# Designing a minibinder against an Arcanobacterium AhpD-family protein

The target was an alkylhydroperoxidase-like protein of the AhpD family from Arcanobacterium.

Target sequence: MCAPVKPPYIDQVLPDVYNAMEGVATALGKAYDETGLPRTIVELAYLRASQLNGCATCLSVHVPRALSVGVTQRQIDILPTWRHSQRVFTDQERIAIRLAETITRLPEEADYHQLIGEALEFFTQEQLVALEWGIISINAFNRVSVVSQHPTRRYPKQ

Starting binder: NSEEKLEELQDEAKYLFNEIMRVINKLENEEDPGSAEGPYLIIELQDLVFNYMDVVEEIVEIWEQQ

Structure prediction before any mutation:
């Protein structure tokens, strides 16, 4: 009974809806600058959410961006197993990655009071809220690309 | 099969072209050159153009084999 159909690119079929989502991304870019949230923190959170959501397109876009803002290749390589690493991520980076995982997975037993309390030791309130919105936003974009089956970006050969 | 691969490449090219146009429109509307968005948009455009040209090259290779 299942016919093989090509998933529509939802961003192209309803471009006005997608453009509104892009407006959120634009506002977040300004918020990162205004709050002083480091772009390395943003890109680490984006990479982790994208790994958890299985968005190959998003990873292919954001790995080069993360490198361009100073995330190291070693950090990217170890990110899927970050919990068991030592001296790869700063404490600030580790909290950002935990936030990315918690907000992406929304586990039933999450203790947001404890998590936010720990995060406020490393971020101003404004930085933390920008990061939380960023994680929410990338989760939405991950879903656009996955359900649309957007192509994976190509890298130059050496 | 070549016909199925060609169709997939053509869909990819169309997707990439639309993304290029979206980024160009954002660049035309960018008023703050000190914004973090400008450098991201330039990097994104470079990546999209590379991807588009690579896809087009594969399409041409298939056409030349027919």
């Amino acid at each position: 009974m299942c016919a093989p159909v090509k998933p529509p690119y939802i961003d192209q079929v309803l471009p006005d809806v997608y453009n509104a989502m892009e407006g959120v991304a634009t506002a977040l870019g300004k918020a990162y600058d205004e709050t002083g949230l480091p772009r390395t923190i943003v890109e680490l959170a984006y990479l982790r959410a994208s790994q958890l959501n299985g968005c190959a397109t998003c990873l292919s876009v954001h790995v080069p961006r993360a490198l361009s803002v100073g995330v190291t290749q070693r950090q990217i390589d170890i990110l899927p197993t970050w919990r068991h690493s030592q001296r790869v991520f700063t404490d600030q980076e580790r909290i950002a990655i935990r936030l990315a995982e918690t907000i992406t997975r929304l586990p039933e037993e999450a203790d947001y009071h404890q998590l936010i309390g720990e995060a406020l030791e490393f971020f101003t309130q404004e930085q933390l809220v920008a990061l939380e919105w960023g994680i929410i936003s990338i989760n939405a974009f991950n879903r656009v690309s996955v359900v649309s089956q957007h192509p994976t970006r190509r890298y130059p050969k050496q | 099969n070549s016909e199925e691969k060609l169709e997939e490449l053509q869909d990819e090219a169309k997707y990439l072209f639309n993304e290029i146009m979206r980024v160009i429109n954002k660049l035309e509307n960018e008023e703050d050159p000190g914004s973090a968005e400008g450098p991201y948009l330039i990097i994104e455009l470079q990546d999209l153009v590379f991807n588009y040209m690579d896809v087009v090259e594969e399409i041409v290779e298939i056409w030349e084999q027919q």

All structures and binding effects described here were computed, and none was measured.

## Around the target's Arg154

The first variant was R22A/K26G/D54Y/E58N. Binder Arg22 had grazed target Tyr18, Lys26 had paired with target Glu22, and Asp54 and Glu58 had both formed salt bridges with target Arg154. The variant was expected to be a weaker binder and could not be placed reliably on the target. Lost charge pairing was a plausible cause, though glycine may also have destabilized the first helix.

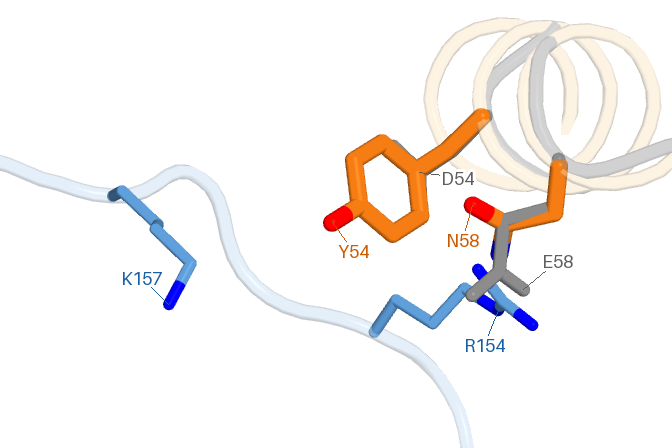
D54Y/E58N laid onto the earlier design's pose near target Arg154 and Lys157, with old side chains gray, new ones orange and target residues blue. Each close-up shows one of several predicted models, with close polar atoms joined by dashes; some don't hold up in repeat predictions, and the text doesn't count them.

E58Q alone altered one of those partners of Arg154. It too was predicted to bind more weakly, with no dependable pose. Glutamine is about the size of glutamate, so the negative charge was probably what mattered.

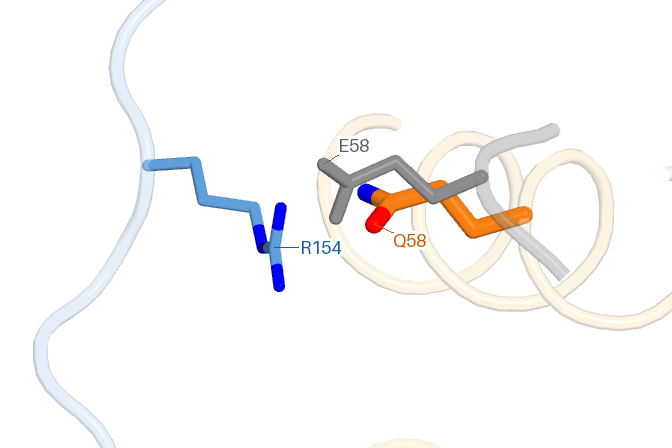
E58Q beside target Arg154.

## Along the binder's second helix

In P33L/A36T/Y40F/F50Y, binder Pro33 had lacked a steady contact, and Ala36 had made a backbone hydrogen bond with target Asp33. Tyr40 had lain against target Arg39, Arg65 and Val69 while hydrogen-bonding to Glu43, and Phe50 had rested on target Arg154, Tyr155 and Pro156. This variant was expected to be a stronger binder and became the parent. Leu33 stayed free, Thr36 hydrogen-bonded to Asp33 and Arg39, and Phe40 kept the packing against Arg65 and Val69. Tyr50 preserved the ring's contacts and added a hydrogen bond to the Tyr155 backbone. The new polar contacts may have helped, but no mutation could be credited individually.

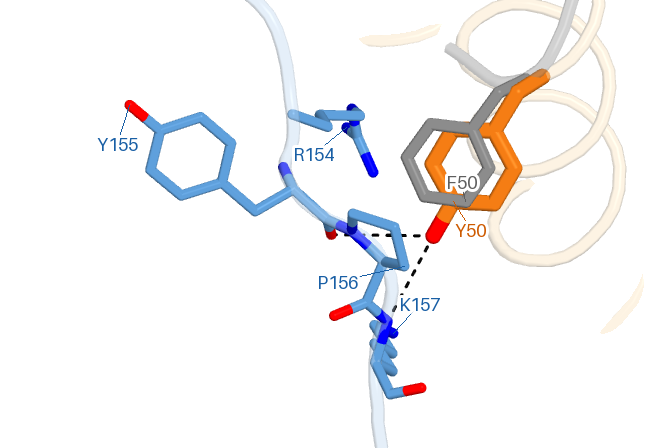
F50Y with target Arg154, Tyr155, Pro156 and Lys157.

E44D/N51S shortened two side chains. In the parent, Glu44 only brushed target Arg153, while Asn51 lay against Arg153 and Arg154 and hydrogen-bonded to the latter's backbone. The pair was predicted to strengthen binding and was carried forward. Asp44 formed salt bridges with target Arg65 and Arg153, and Ser51 retained the backbone bond. A better-placed carboxylate may have outweighed the losses elsewhere, which included the bridge from binder Asp47 to Arg153.

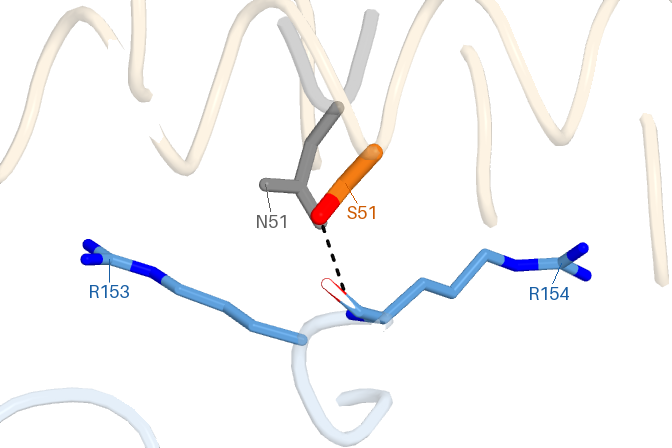
N51S next to target Arg153 and Arg154.

## The first helix and the Arg65 patch

E7D/E12D changed binder Glu7, which had no regular partner, and Glu12, which contacted target Pro151 and paired with Arg154. Expected binding was about the same, so the parent was retained. Asp7 grazed target Lys6, and Asp12 stayed against Pro151 without the salt bridge, suggesting that this bridge was dispensable.

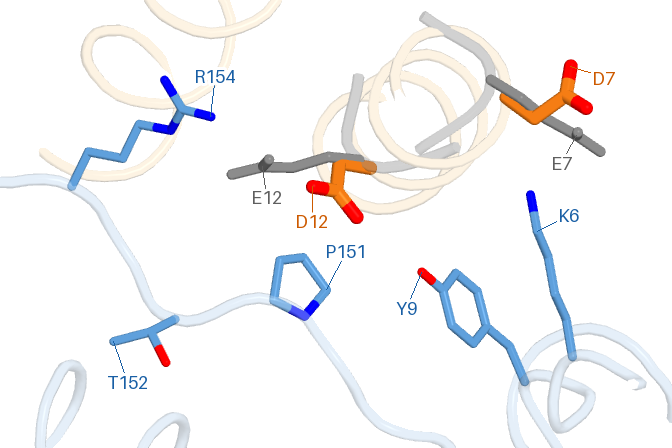
E7D/E12D with target Lys6, Pro151 and Arg154.

Next came E7Y/R22H/F40Y/D44Q. Besides the unengaged Glu7, it replaced Arg22, then against target Asp11 and Tyr18, Phe40 on Arg65 and Val69, and Asp44 between Arg65 and Arg153. A weaker binder was expected. Tyr7 found no partner, His22 hydrogen-bonded to target Glu22, Tyr40 packed as phenylalanine had, and Gln44 hardly reached either arginine. The salt bridges lost at 22 and 44 were the likeliest explanation.

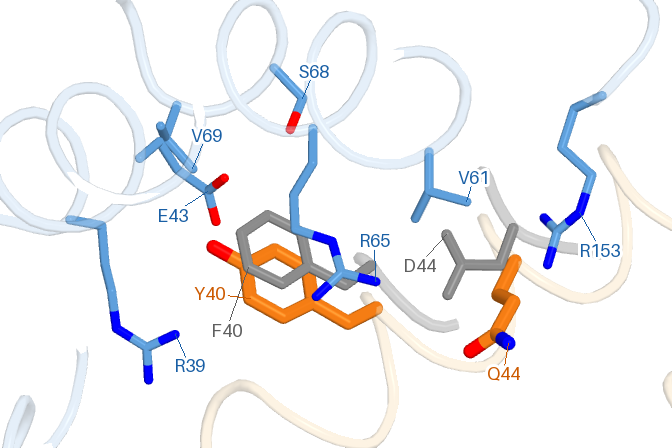
F40Y/D44Q among target Arg39, Glu43, Arg65, Val69 and Arg153.

E12Y put a ring in place of the glutamate that touched target Pro151 and Arg154. This was also expected to be a weaker binder, although Tyr12 kept the Pro151 contact and hydrogen-bonded to the target's Thr152 backbone. Since Asp12 had given up the same salt bridge without apparent cost, the trouble was more likely bulk or the loss of negative charge near a basic loop.

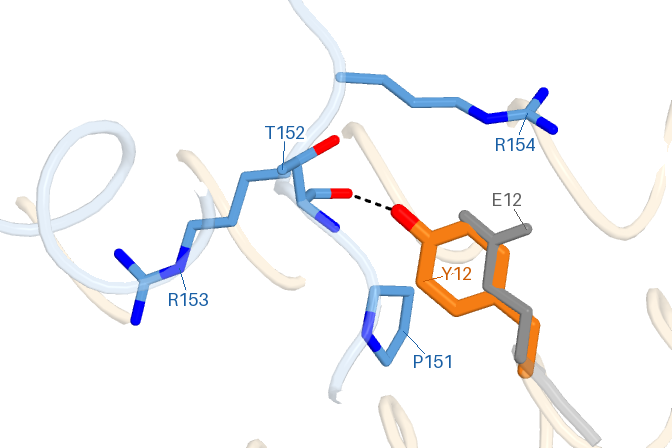
E12Y beside target Pro151, Thr152, Arg153 and Arg154.

## Across both helices

E8A/D11F/D44N/S51D replaced the binder's unengaged Glu8, the Asp11 paired with target Lys6, the Asp44 paired with Arg65 and Arg153, and the Ser51 bonded to the Arg154 backbone. The prediction was a much weaker binder with no reliable pose. Neutralizing Asp11 and Asp44 probably hurt, and a carboxylate at 51 may have been a poor partner for that stretch of backbone.

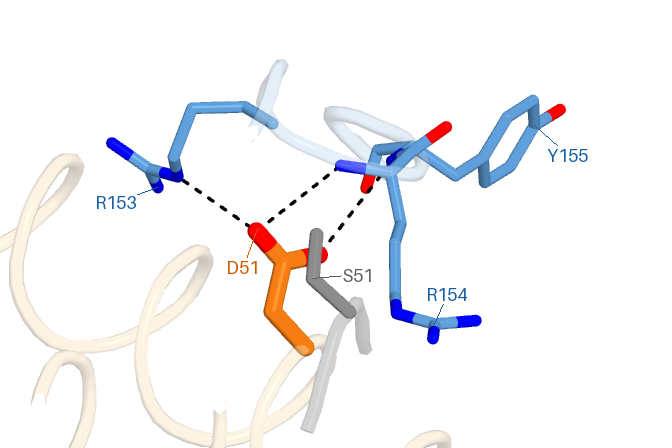
S51D near target Arg153, Arg154 and Tyr155.

E12D/R22N/F40E/E58Q altered Glu12 and Glu58, both paired with target Arg154, along with Arg22 at target Asp11 and Tyr18, and Phe40 on Arg65 and Val69. It was expected to be a far weaker binder, and its placement was uncertain. E58Q had already been unfavorable alone, and losing the ring at 40 and the charge at 22 may have compounded it.

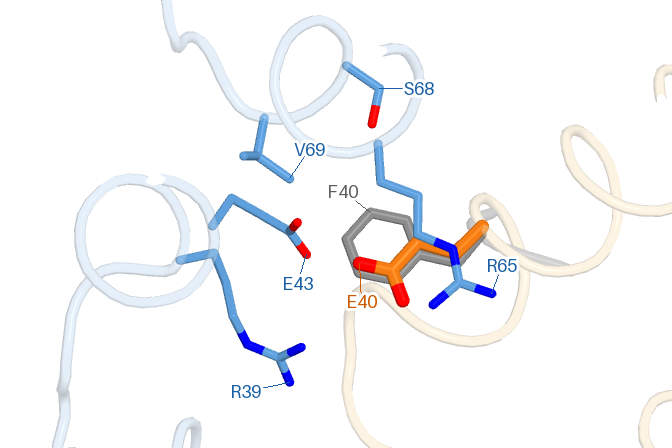
F40E with target Arg39, Glu43, Arg65 and Val69.

E12M/F40E/L48Q/D54R again replaced Glu12 and Phe40, together with Leu48, which rested on target Arg153, and Asp54, which paired with Arg154. Predicted binding fell sharply, again without a trustworthy pose. Arg54 would have faced another positive charge, and the polar residues at 40 and 48 would have offered less nonpolar surface, though these effects could not be separated.

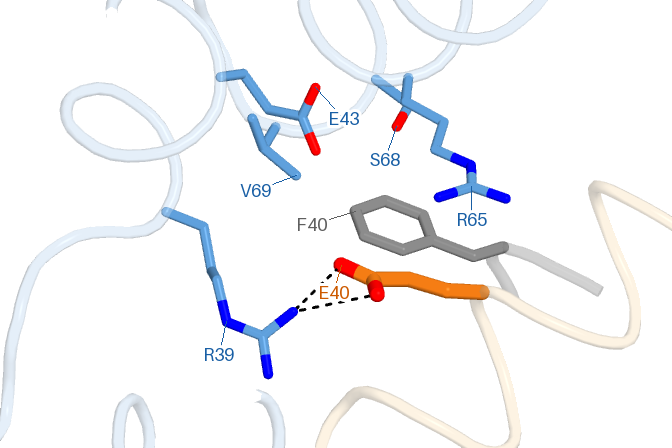
F40E amid target Glu43, Arg65, Ser68 and Val69.

## Near the target's Asp33 and Arg39

L33P/T36E/D44E/Y50F restored three starting residues and introduced a glutamate at 36. Leu33 had been free, Thr36 had packed and hydrogen-bonded with target Arg39, Asp44 had bridged Arg65 and Arg153, and Tyr50 had bonded to the Tyr155 backbone. This variant was expected to be a much weaker binder. Pro33 remained free, and Glu36 made a backbone hydrogen bond with target Asp33 but brought like charges together. Glu44 paired only with Arg153, and Phe50 kept its packing without the hydrogen bond. Repulsion and lost polar contacts probably added up.

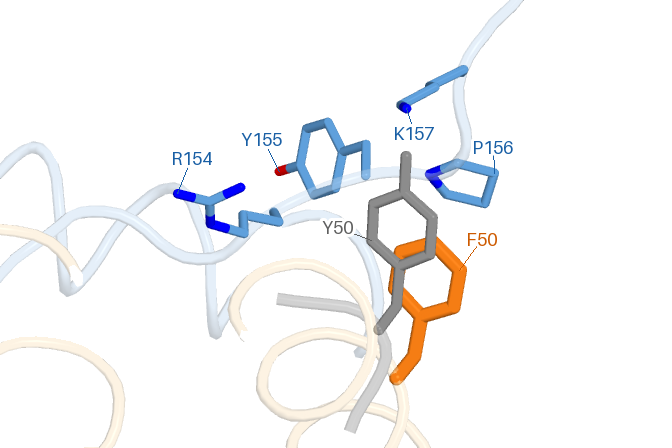
Y50F against target Arg154, Tyr155 and Pro156.

T36I removed the hydroxyl through which the binder's threonine bonded to target Arg39. It was expected to be a comparable binder and was not adopted. Ile36 still leaned on Arg39, so a branched side chain seemed sufficient without the hydrogen bond.

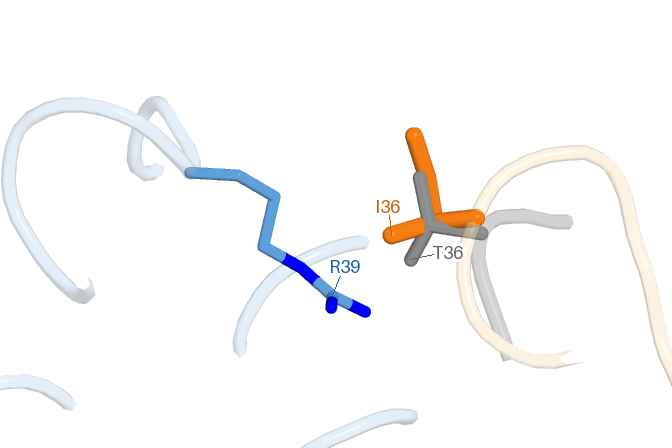
T36I beside target Arg39.

K14Q/E37D changed two binder residues that had no persistent target contact. It was expected to be a stronger binder and became the new parent. Asp37 formed a salt bridge with target Arg39, Phe40 also settled against that arginine, and Gln14 just reached target Gln12. The new bridge was an appealing explanation, but removing a lysine from a binder facing so many basic residues may also have helped.

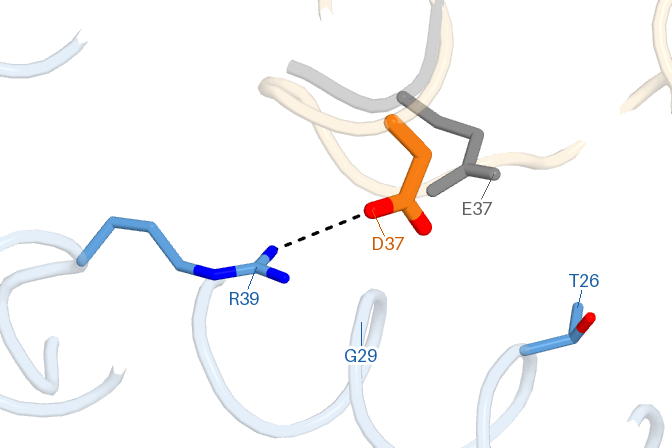
E37D with target Thr26, Gly29 and Arg39.

## The Arg154 contact and the turn between the helices

D54E lengthened the acid that lay against target Arg154 and paired with it. Expected binding was essentially unchanged, and Asp54 was kept. Glu54 held the packing but not the salt bridge, so exact pairing appeared unnecessary while the negative charge remained.

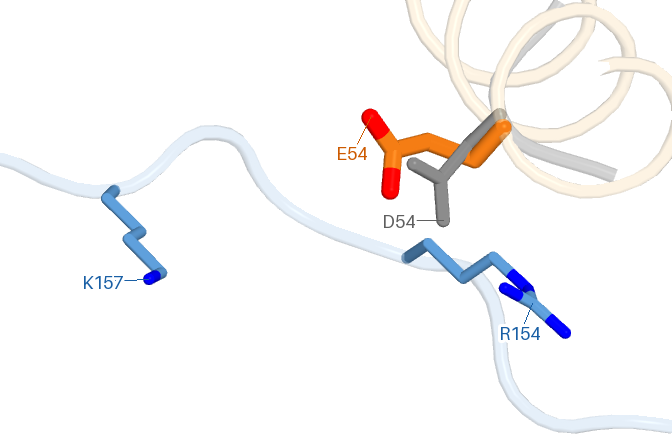
D54E near target Arg154 and Lys157.

S35R replaced a binder loop serine that hydrogen-bonded to target Asp33 through both backbone and side chain. The variant was predicted to bind about as well as the parent, which stayed in place. Arg35 kept only the backbone bond and formed no salt bridge, suggesting that the side chain contributed little.

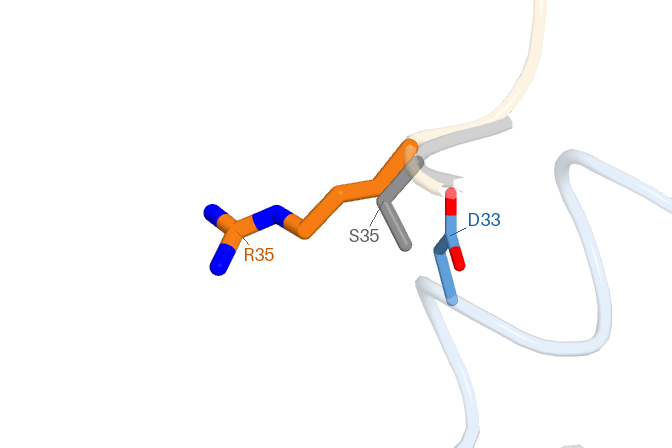
S35R beside target Asp33.

P39Q replaced a proline early in the binder's second helix that had no steady target contact. A stronger binder was expected, and the mutation was kept. Gln39 made no steady contact either, Ser35 and Thr36 lost their hydrogen bonds to the target, and Asp37 came near the like-charged target Asp33. The contacts therefore did not explain the gain, which may have come from a more regular helix.

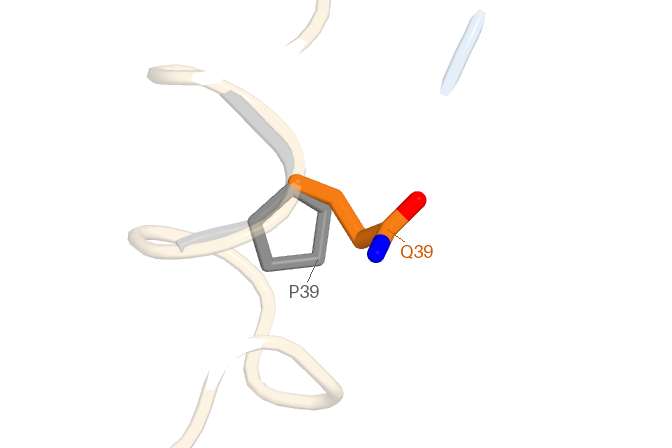
P39Q, with no target residue close enough to be drawn.

## The resulting interface

The best design carried K14Q/P33L/A36T/E37D/P39Q/Y40F/E44D/F50Y/N51S. It had a confidently modelled interface and was expected to be a far stronger binder than the starting design.

Final binder: NSEEKLEELQDEAQYLFNEIMRVINKLENEEDLGSTDGQFLIIDLQDLVYSYMDVVEEIVEIWEQQ

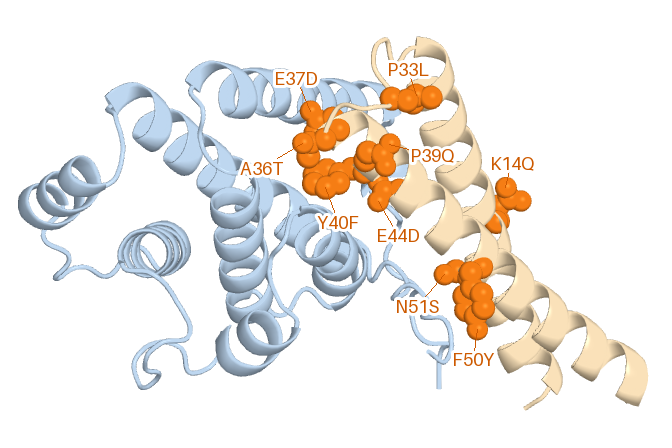
The whole final complex, with the target pale blue, the binder pale orange and the side chains that differ from the start as orange spheres.

The predictions favored an acidic second helix facing the target's arginines: Asp37 at Arg39, Asp44 between Arg65 and Arg153, and an acid at 54 with Glu58 at Arg154. Glu58 had the clearest individual support. The favored packing came from binder Phe40 on Arg65 and Val69, Leu48 on Arg153, and Tyr50 along Arg154 to Pro156, with a small Ser51 bonding to the target backbone. Threonine or isoleucine suited position 36, and glutamine was preferred to proline at 39.

On the binder's first helix, the favored designs kept an acid at 12, Asp11 paired with target Lys6, and Arg22 and Lys26 near target Glu22. Tyr15, never varied, lay on target Tyr9, His150 and Pro151. The predictions argued against neutralizing Glu58 or placing tyrosine at 12. On the less certain evidence of combined mutations, they also disfavored a neutral residue at 44, arginine at 54, and an acid at 36, 40 or 51.